Biochemist: What surface of the target does this nanobody cover?

Structural biologist: It covers a broad stretch of beta strands, and a few adjoining loops, on chromophore lyase CpcS/CpeS 1 from Synechococcus sp. Aromatic and aliphatic side chains lie there among arginines and glutamates. All the structures and binding outcomes we discuss are computed, not measured.

Biochemist: The target sequence is: MNALQKFHHFFNCCIGAWHTERTYHYLDRGEVERSRTDFTIRTLTPELKEKVLADNNYPNHGVDGFLGFHLAFETVSEKGEEAGQELNMLFVPRREGPRGLEGDYLRDRAYEEDRPIVASFRFDPGSLQLVMTTTYTRVVAVDTITLLNPRLRLRQILTYQRPPHGQPLEELLLVGFGVEQKLT

The starting nanobody, our first working design, is: QVQLVESGGALVQPGGSLRLSCAASGFTLSGRSTRWYRQAPGKEREWVAAITSRGGKKTYEDSVKGRFTISRDDARNTVYLQMNSLKPEDTAVYYCAAPEAPDAENPGLERMLEHWGQGTQVTVSS

Co-folded model of the target and the binder:
């Protein structure tokens, strides 16, 4: 299978209901927090894919071949605090190179100061690893999903201090990790 | 520009009630988890209550369960904390917080993206 076919396989394996337990290390504060998350992933209709493009002011030359999913999640922290949301996510491939498939990662709820945020992704077909990078005003989030088998994902969540323009990501503020298991 | 403004803090007698408000501008609260925290003099800031995006689940710290209620009015872009049966130990500055940027499916990134209000003082004394 080529990189795009592998990405379709990765995406199809992600569809369903999942459970994860995560540990977050807040390096700037020396704190550790655990949480549990249940989440579901479903496909998007073409109409919803077009809506994600529109919400991001992104050119729409057709959505055929773009992979998108609806994510709904509920999280409970070890202190009993709960959080939850749903969002639509769309992956727009731009190029394929020696490091895999690369492109834009869009969400219908990715805003700062009421402006949409267009993120980037890279997919390595050899390791079945998806890396999503979002640059916010103050931080850069690097979220990595590795599909170990059709029912098991490894999650790595990194948050860096946003560096001065043109400088590499170095100052790590948060490390999150966990194992994600498909329920059905 | 993103702002959260708390209001409604006052001096109240034990057993009294207050309703705190947290008004947001520069972003919408409907797509965001929102939390109330409080900080008493000489103590660390502690979590009090949370409401998930779209008004789903409401959770509370043990000492306020049954006395405090969090709610959200999406049309007014405002979150509330109804505080009943107030006790002297509820004396604190109360803060609301919400992530400016999109919800991540985890509390870690949301914590990194939170904006905070200036706080509103609640004092419970006879």
């Amino acid at each position: 299978m080529n990189a795009l076919q592998k990405f379709h396989h990765f995406f199809n394996c992600c569809i369903g209901a999942w459970h994860t337990e995560r540990t977050y290390h807040y390096l700037d504060r020396g704190e550790v927090e655990r949480s549990r998350t249940d989440f579901t992933i479903r496909t998007l209709t073409p109409e919803l894919k077009e809506k994600v493009l529109a919400d991001n002011n992104y050119p729409n030359h057709g959505v055929d071949g773009f992979l998108g999913f609806h994510l709904a999640f509920e999280t409970v922290s070890e202190k009993g605090e709960e959080a939850g949301q749903e969002l639509n996510m769309l992956f727009v491939p731009r190029r394929e190179g020696p490091r895999g498939l690369e492109g834009d990662y869009l969400r219908d709820r990715a805003y700062e100061e009421d402006r949409p945020i267009v993120a980037s992704f890279r997919f390595d077909p050899g390791s079945l690893q998806l890396v999503m990078t979002t640059t916010y005003t103050r931080v850069v989030a690097v979220d990595t999903i590795t599909l170990l088998n059709p029912r098991l994902r490894l999650r790595q969540i990194l948050t860096y201090q946003r560096p001065p323009h043109g400088q590499p990501l170095e100052e790590l503020l948060l490390v999150g990790f966990g194992v994600e298991q498909k329920l059905t | 520009q993103v702002q959260l403004v708390e209001s409604g803090g006052a001096l109240v007698q034990p057993g009294g009630s207050l309703r705190l408000s947290c008004a947001a501008s520069g972003f919408t609260l409907s797509g965001r988890s929102t939390r109330w925290y409080r900080q008493a003099p000489g103590k660390e800031r502690e979590w009090v209550a949370a409401i998930t995006s779209r008004g789903g689940k409401k959770t509370y710290e043990d000492s306020v369960k049954g006395r405090f209620t969090i709610s959200r009015d999406d049309a007014r872009n405002t979150v509330y904390l109804q505080m009943n049966s107030l006790k002297p130990e509820d004396t604190a500055v109360y803060y609301c917080a919400a992530p400016e940027a999109p919800d991540a499916e985890n509390p870690g990134l949301e914590r990194m993206l939170e904006h905070w209000g200036q706080g509103t003082q609640v004092t419970v004394s006879s």

Numbering runs sequentially along each chain, with no antibody scheme. What happens in the first step, with the binder mutations G26T, E100R and R111N?

Structural biologist: They bring a large predicted loss. In the starting binder, G26 in CDR1 grazes target D114. In CDR3, E100 hydrogen-bonds to the backbone of target E113, while R111 rests on target Y26 and forms salt bridges with E33 and E81. The mutant cannot be placed reliably. Removing those bridges is a plausible cause, but the three effects cannot be separated.

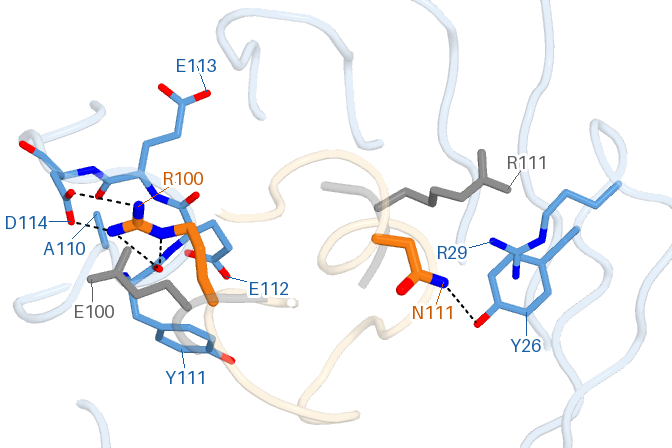
E100R and R111N near target Y26, R29 and E113, with the old binder laid onto the new pose, old side chains in gray, new ones in orange and target residues in blue. Throughout, dashed lines are the polar contacts of just the one model drawn; a bond that most other predictions lack is treated as absent in the text.

Biochemist: How does T52S in CDR2 fare?

Structural biologist: It is computed to be probably unfavorable, so threonine stays. Binder T52 sits against target E82 and A83, whereas serine only brushes E82 and G84. Threonine's extra methyl group may help it fit against that strand.

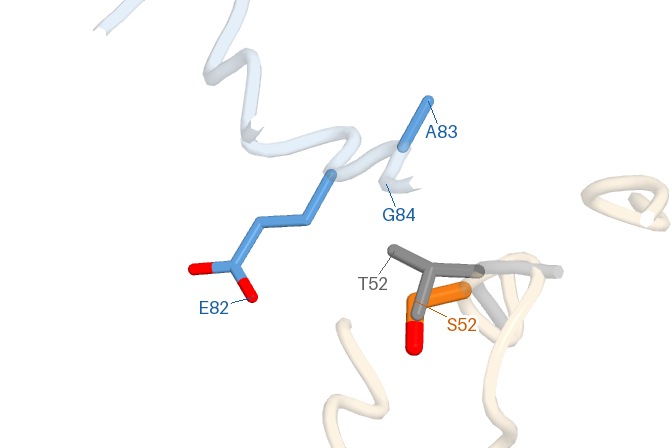
T52S beside target E82, A83 and G84.

Biochemist: And T59H, also in CDR2?

Structural biologist: The prediction is essentially unchanged, and the mutation is not kept. Threonine touches target E82; histidine also reaches E81 and hydrogen-bonds to the E82 backbone. However, binder T52 and K57 lose their packing with target E82, which may cancel any benefit.

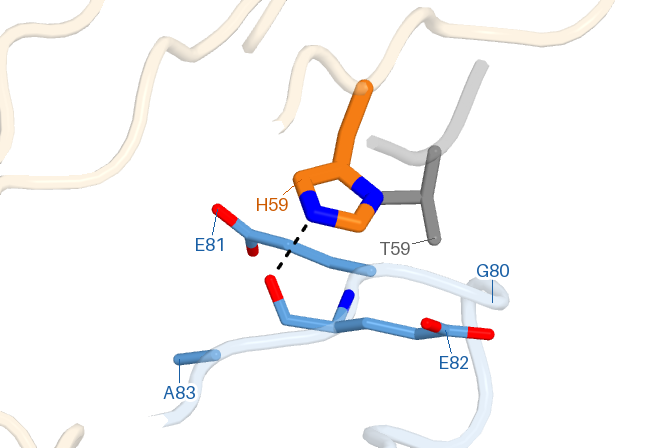
T59H with target G80, E81, E82 and A83.

Biochemist: What does P107A do in CDR3?

Structural biologist: It gives a predicted loss. The binder's proline lies against target Y24, and the alanine variant has no dependable pose. Alanine offers less nonpolar surface and restrains the backbone less, and either could matter.

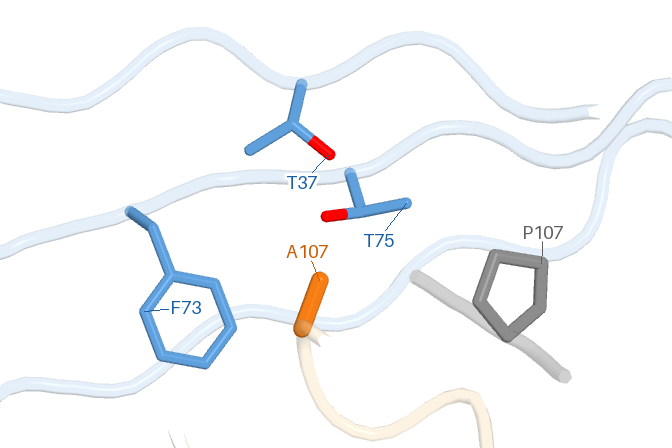
P107A near target T37, F73 and T75, with the old binder laid onto the new pose.

Biochemist: What about its neighbor, N106W?

Structural biologist: That is computed to be unfavorable. Asparagine contacts target I157, while tryptophan lies against Y24, Y26 and L174 instead. The pose shifts, and binder E105 loses its backbone hydrogen bond to target R22. The bulky ring seems to find room at the expense of the loop's seating.

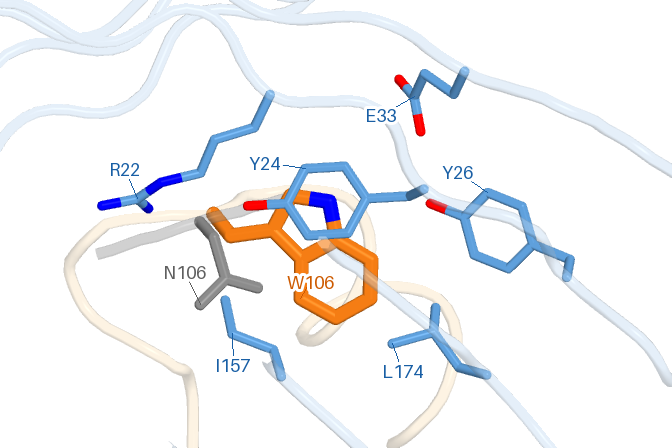
N106W among target Y24, Y26, I157 and L174.

Biochemist: The next step combines E100I, P102I and E105W. What is the result?

Structural biologist: A large predicted loss, leaving the start as the working design. Before the change, binder E100 contacts target E112 and E113, and binder P102 only skims the surface. Binder E105 forms salt bridges with target R22 and R155, next to L71 and F73. Tryptophan cannot replace that charge pairing, but with three mutations and no trustworthy pose, this is only one possible explanation.

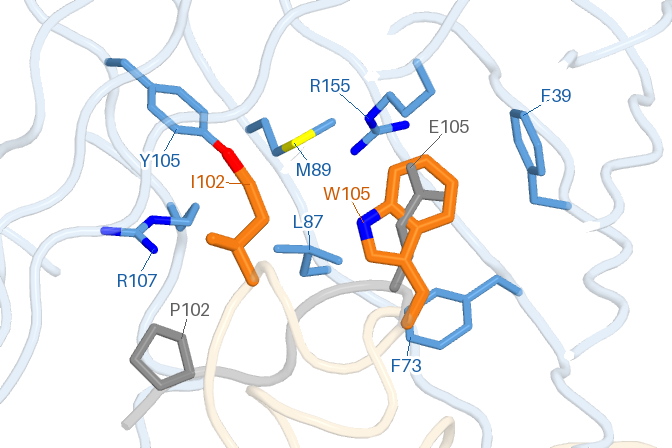
E105W and P102I with target F73, L87, R107 and R155.

Biochemist: How does E105D compare with the working design?

Structural biologist: It is computed to be favorable and is carried forward. Aspartate retains the salt bridges to target R22 and R155, the backbone hydrogen bond to R22 and the contact with F73. It gives up target L71 and has D143 nearby as well as E180. I infer that the shorter acid fits the arginine pair better, despite those neighboring negative charges.

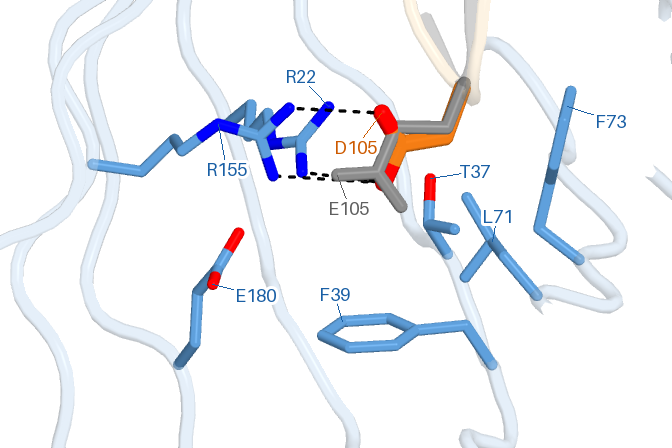
E105D with target R22, L71, F73, R155 and E180.

Biochemist: What comes of R54Q, D103V and A104T together?

Structural biologist: They yield a predicted gain, and all three join the working design. In CDR2, R54Q gives up a salt bridge to target E86, leaving a glancing contact with R109. In CDR3, D103V gives up a bridge to target R107 and just reaches Q85, while A104T preserves packing against target L87. Binder A50 also gains contact with target E81. These contacts do not readily explain the gain, and no single mutation can take the credit.

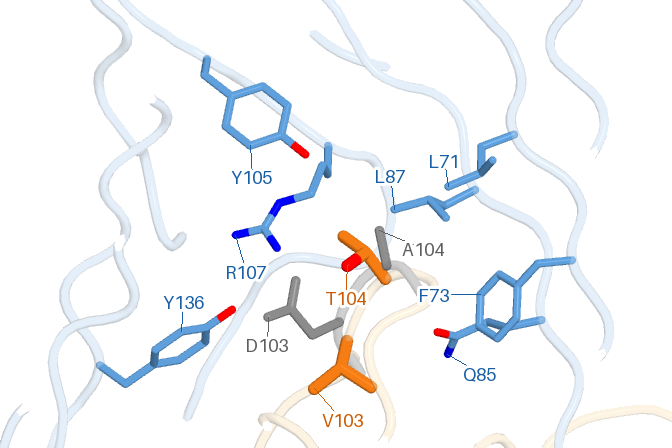
A104T and D103V near target L71, Q85, L87 and R107.

Biochemist: And V103G from there?

Structural biologist: This step is computed to be unfavorable, so valine remains. Both residues scarcely touch target Q85, so direct contact says little. Glycine may make CDR3 too flexible. Elsewhere, binder E100 loses the salt bridge it now makes with target R138.

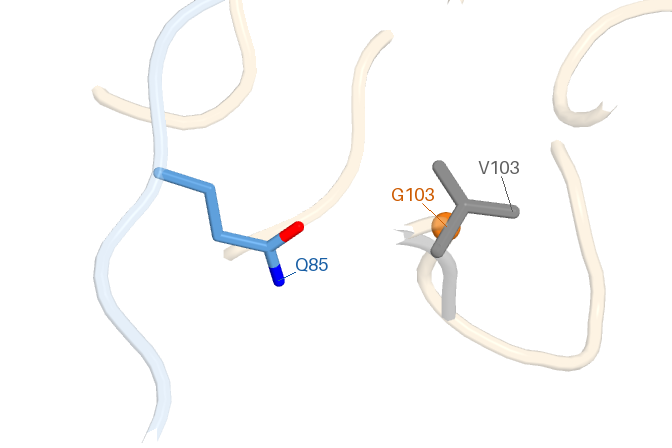
V103G beside target Q85.

Biochemist: What about S53G, Q54R and M112L?

Structural biologist: Together they are computed to be neutral, and none is kept. Glycine loses binder S53's hydrogen bond to the target G84 backbone. Arginine restores the bridge to target E86 but sits near the positive R109. In CDR3, leucine retains methionine's packing with target Y26, T159 and L173, loses L174 and adds a backbone hydrogen bond to R29. Opposing effects may be balancing out.

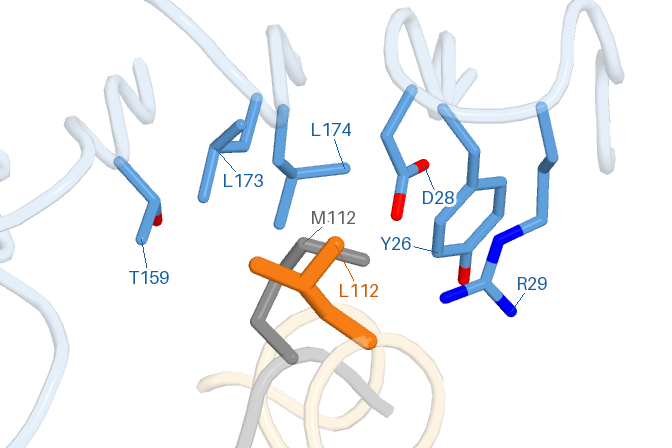
M112L with target Y26, R29, T159, L173 and L174.

Biochemist: How does E100N come out?

Structural biologist: There is no appreciable predicted change, and glutamate stays. It pairs with target R138 but also presses against the like-charged E112, whereas asparagine only grazes target Y111, E112 and E113. Removing an attraction and a repulsion together may leave little net effect.

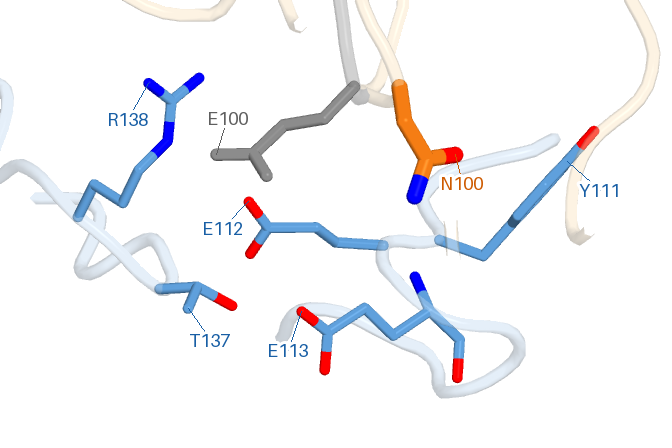
E100N near target Y111, E112, E113 and R138.

Biochemist: And L113V, further along CDR3?

Structural biologist: It is predicted to be about level with the working design, which keeps leucine. Both side chains lean on target Y136, although the valine variant lacks a backbone hydrogen bond to target R138. A smaller aliphatic group appears adequate here.

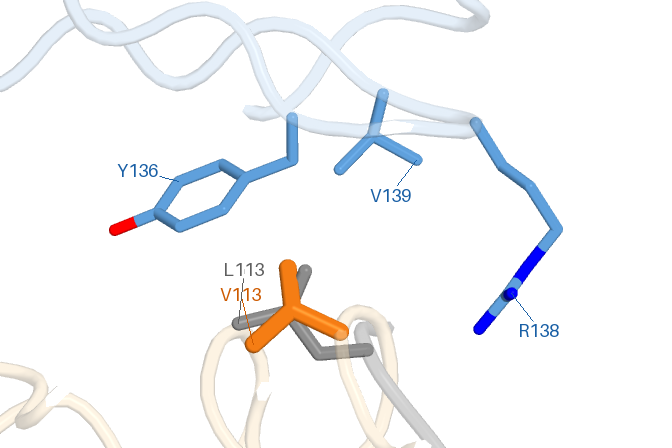
L113V beside target Y136, R138 and V139.

Biochemist: What is the effect of M112E?

Structural biologist: A predicted loss. Methionine spans a largely nonpolar patch formed by target Y26, T159, L173 and L174. Glutamate keeps only T159 and L174, and while it gains a salt bridge to target R29 and a backbone hydrogen bond to R138, it also approaches the acidic D28. The new bonds probably cannot repay the lost packing and the cost of stripping water from a carboxylate.

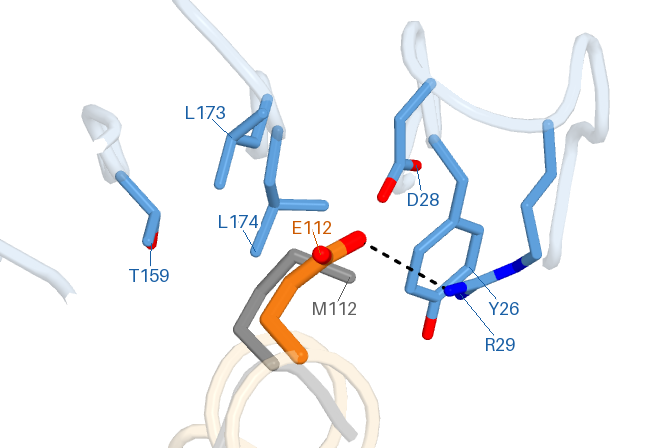
M112E among target Y26, D28, R29, T159 and L174.

Biochemist: How does P107L fare?

Structural biologist: It is computed to be favorable and enters the working design. Proline packs only against target Y24. Leucine keeps that contact, extends to target T75 and makes a backbone hydrogen bond to Y24. Binder T104 also gains contact with target L71, and binder R111 with target E33. The longer nonpolar side chain plausibly fills this space more completely.

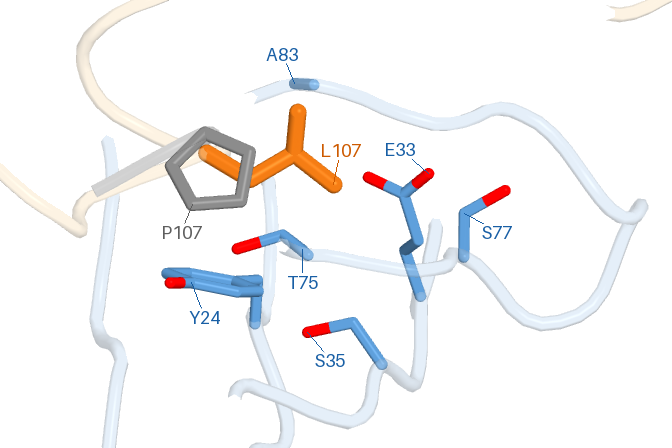
P107L with target Y24, E33 and T75.

Biochemist: What does P102M do?

Structural biologist: The prediction hardly moves, so proline is retained. It makes only faint contacts, while methionine lies against target Q85, R109 and E112 and forms a backbone hydrogen bond to R107. Yet binder T104, R111 and M112 lose their packing with target L71, E33 and Y26, respectively. Contact seems to be redistributed along the loop without net benefit.

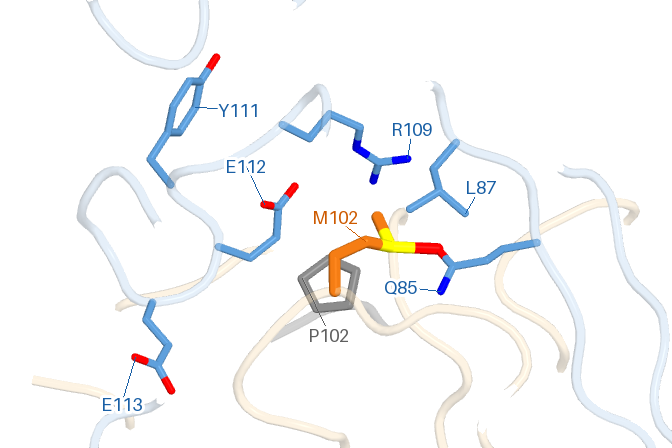
P102M near target Q85, R109 and E112.

Biochemist: And L107A?

Structural biologist: That is computed to be strongly unfavorable. Alanine still touches target Y24 and keeps the backbone hydrogen bond, but it no longer reaches T75. Binder R35 and W47 also lose their packing with target E81. Since alanine falls below both proline and leucine, side-chain bulk appears to matter here, and the hydrogen bond alone seems insufficient.

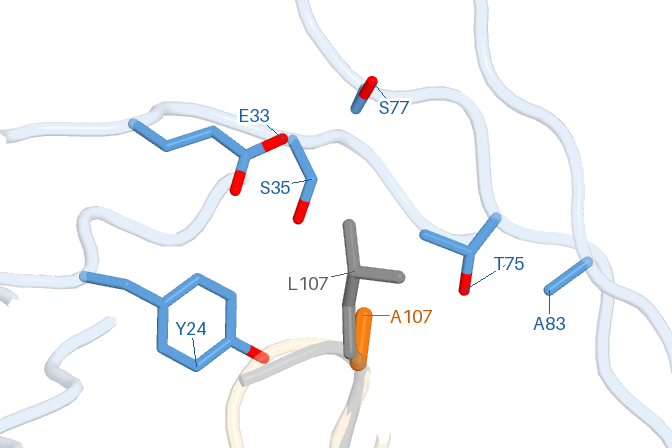
L107A with target Y24, E33 and T75.

Biochemist: What happens with Q54I, G108P and M112L?

Structural biologist: The combination produces a large predicted loss and is set aside. Isoleucine settles against target A72, G84, Q85 and E86, and proline against target Y24, Y26 and L174, where the old residues made only light contact. Leucine keeps the backbone hydrogen bond to target R138, but of methionine's packing partners only T159 remains. M112L also appears in a neutral step, so proline may be distorting CDR3 or crowding that patch, though no variant isolates it.

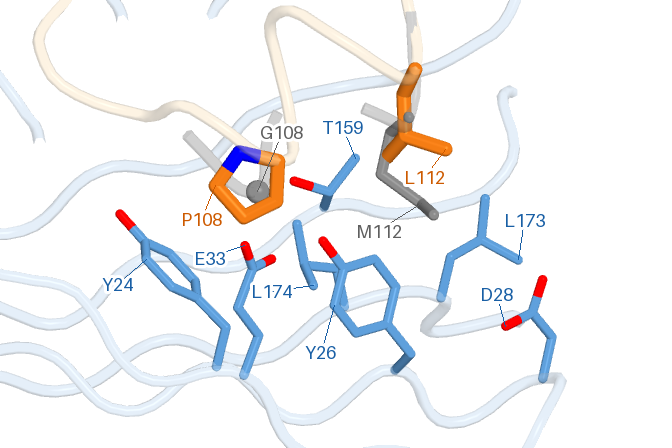
M112L and G108P among target Y24, Y26, T159, L173 and L174.

Biochemist: Which design ranks best overall?

Structural biologist: The one carrying R54Q, D103V, A104T, E105D and P107L. It shows a large predicted gain over the start, and its interface is modelled with confidence.

Its sequence is: QVQLVESGGALVQPGGSLRLSCAASGFTLSGRSTRWYRQAPGKEREWVAAITSQGGKKTYEDSVKGRFTISRDDARNTVYLQMNSLKPEDTAVYYCAAPEAPVTDNLGLERMLEHWGQGTQVTVSS

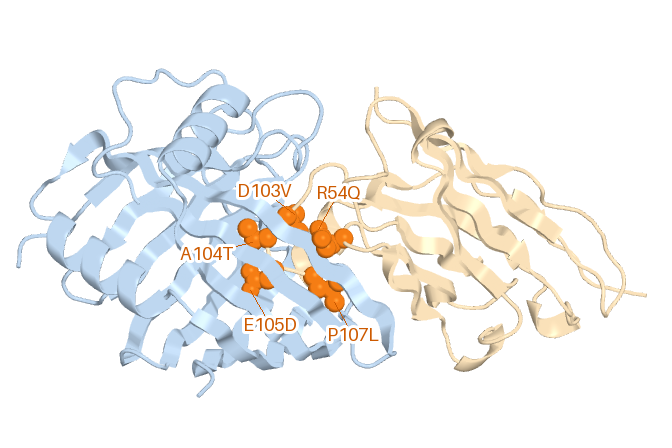
The whole final complex, with the target in pale blue, the binder in pale orange and the side chains that differ from the start as orange spheres.

Biochemist: So what does this target want from a binder?

Structural biologist: The predictions favor a CDR3 that combines well-placed charges with nonpolar packing. The clearest preferences are a short acid at binder position 105, facing target R22 and R155, and leucine at 107, against target Y24 and T75. They also favor a nonpolar side chain such as methionine at 112, across target Y26, T159, L173 and L174, and valine over glycine at 103.

Around that core, the modelled interface pairs binder R35, K57 and R111 with the target's acidic E33, E81 and E82, although none of those is varied alone. Threonine is probably preferable to serine at binder position 52. There is more latitude at 59, 100, 102 and 113, where the single mutations are computed to be neutral.

The predictions argue against alanine at 107, tryptophan at 106 and glutamate at 112. They also disfavor the combinations containing R111N, E105W or G108P, with the individual blame uncertain. An added contact or salt bridge is not enough to expect tighter binding, especially when it displaces packing that the binder already has.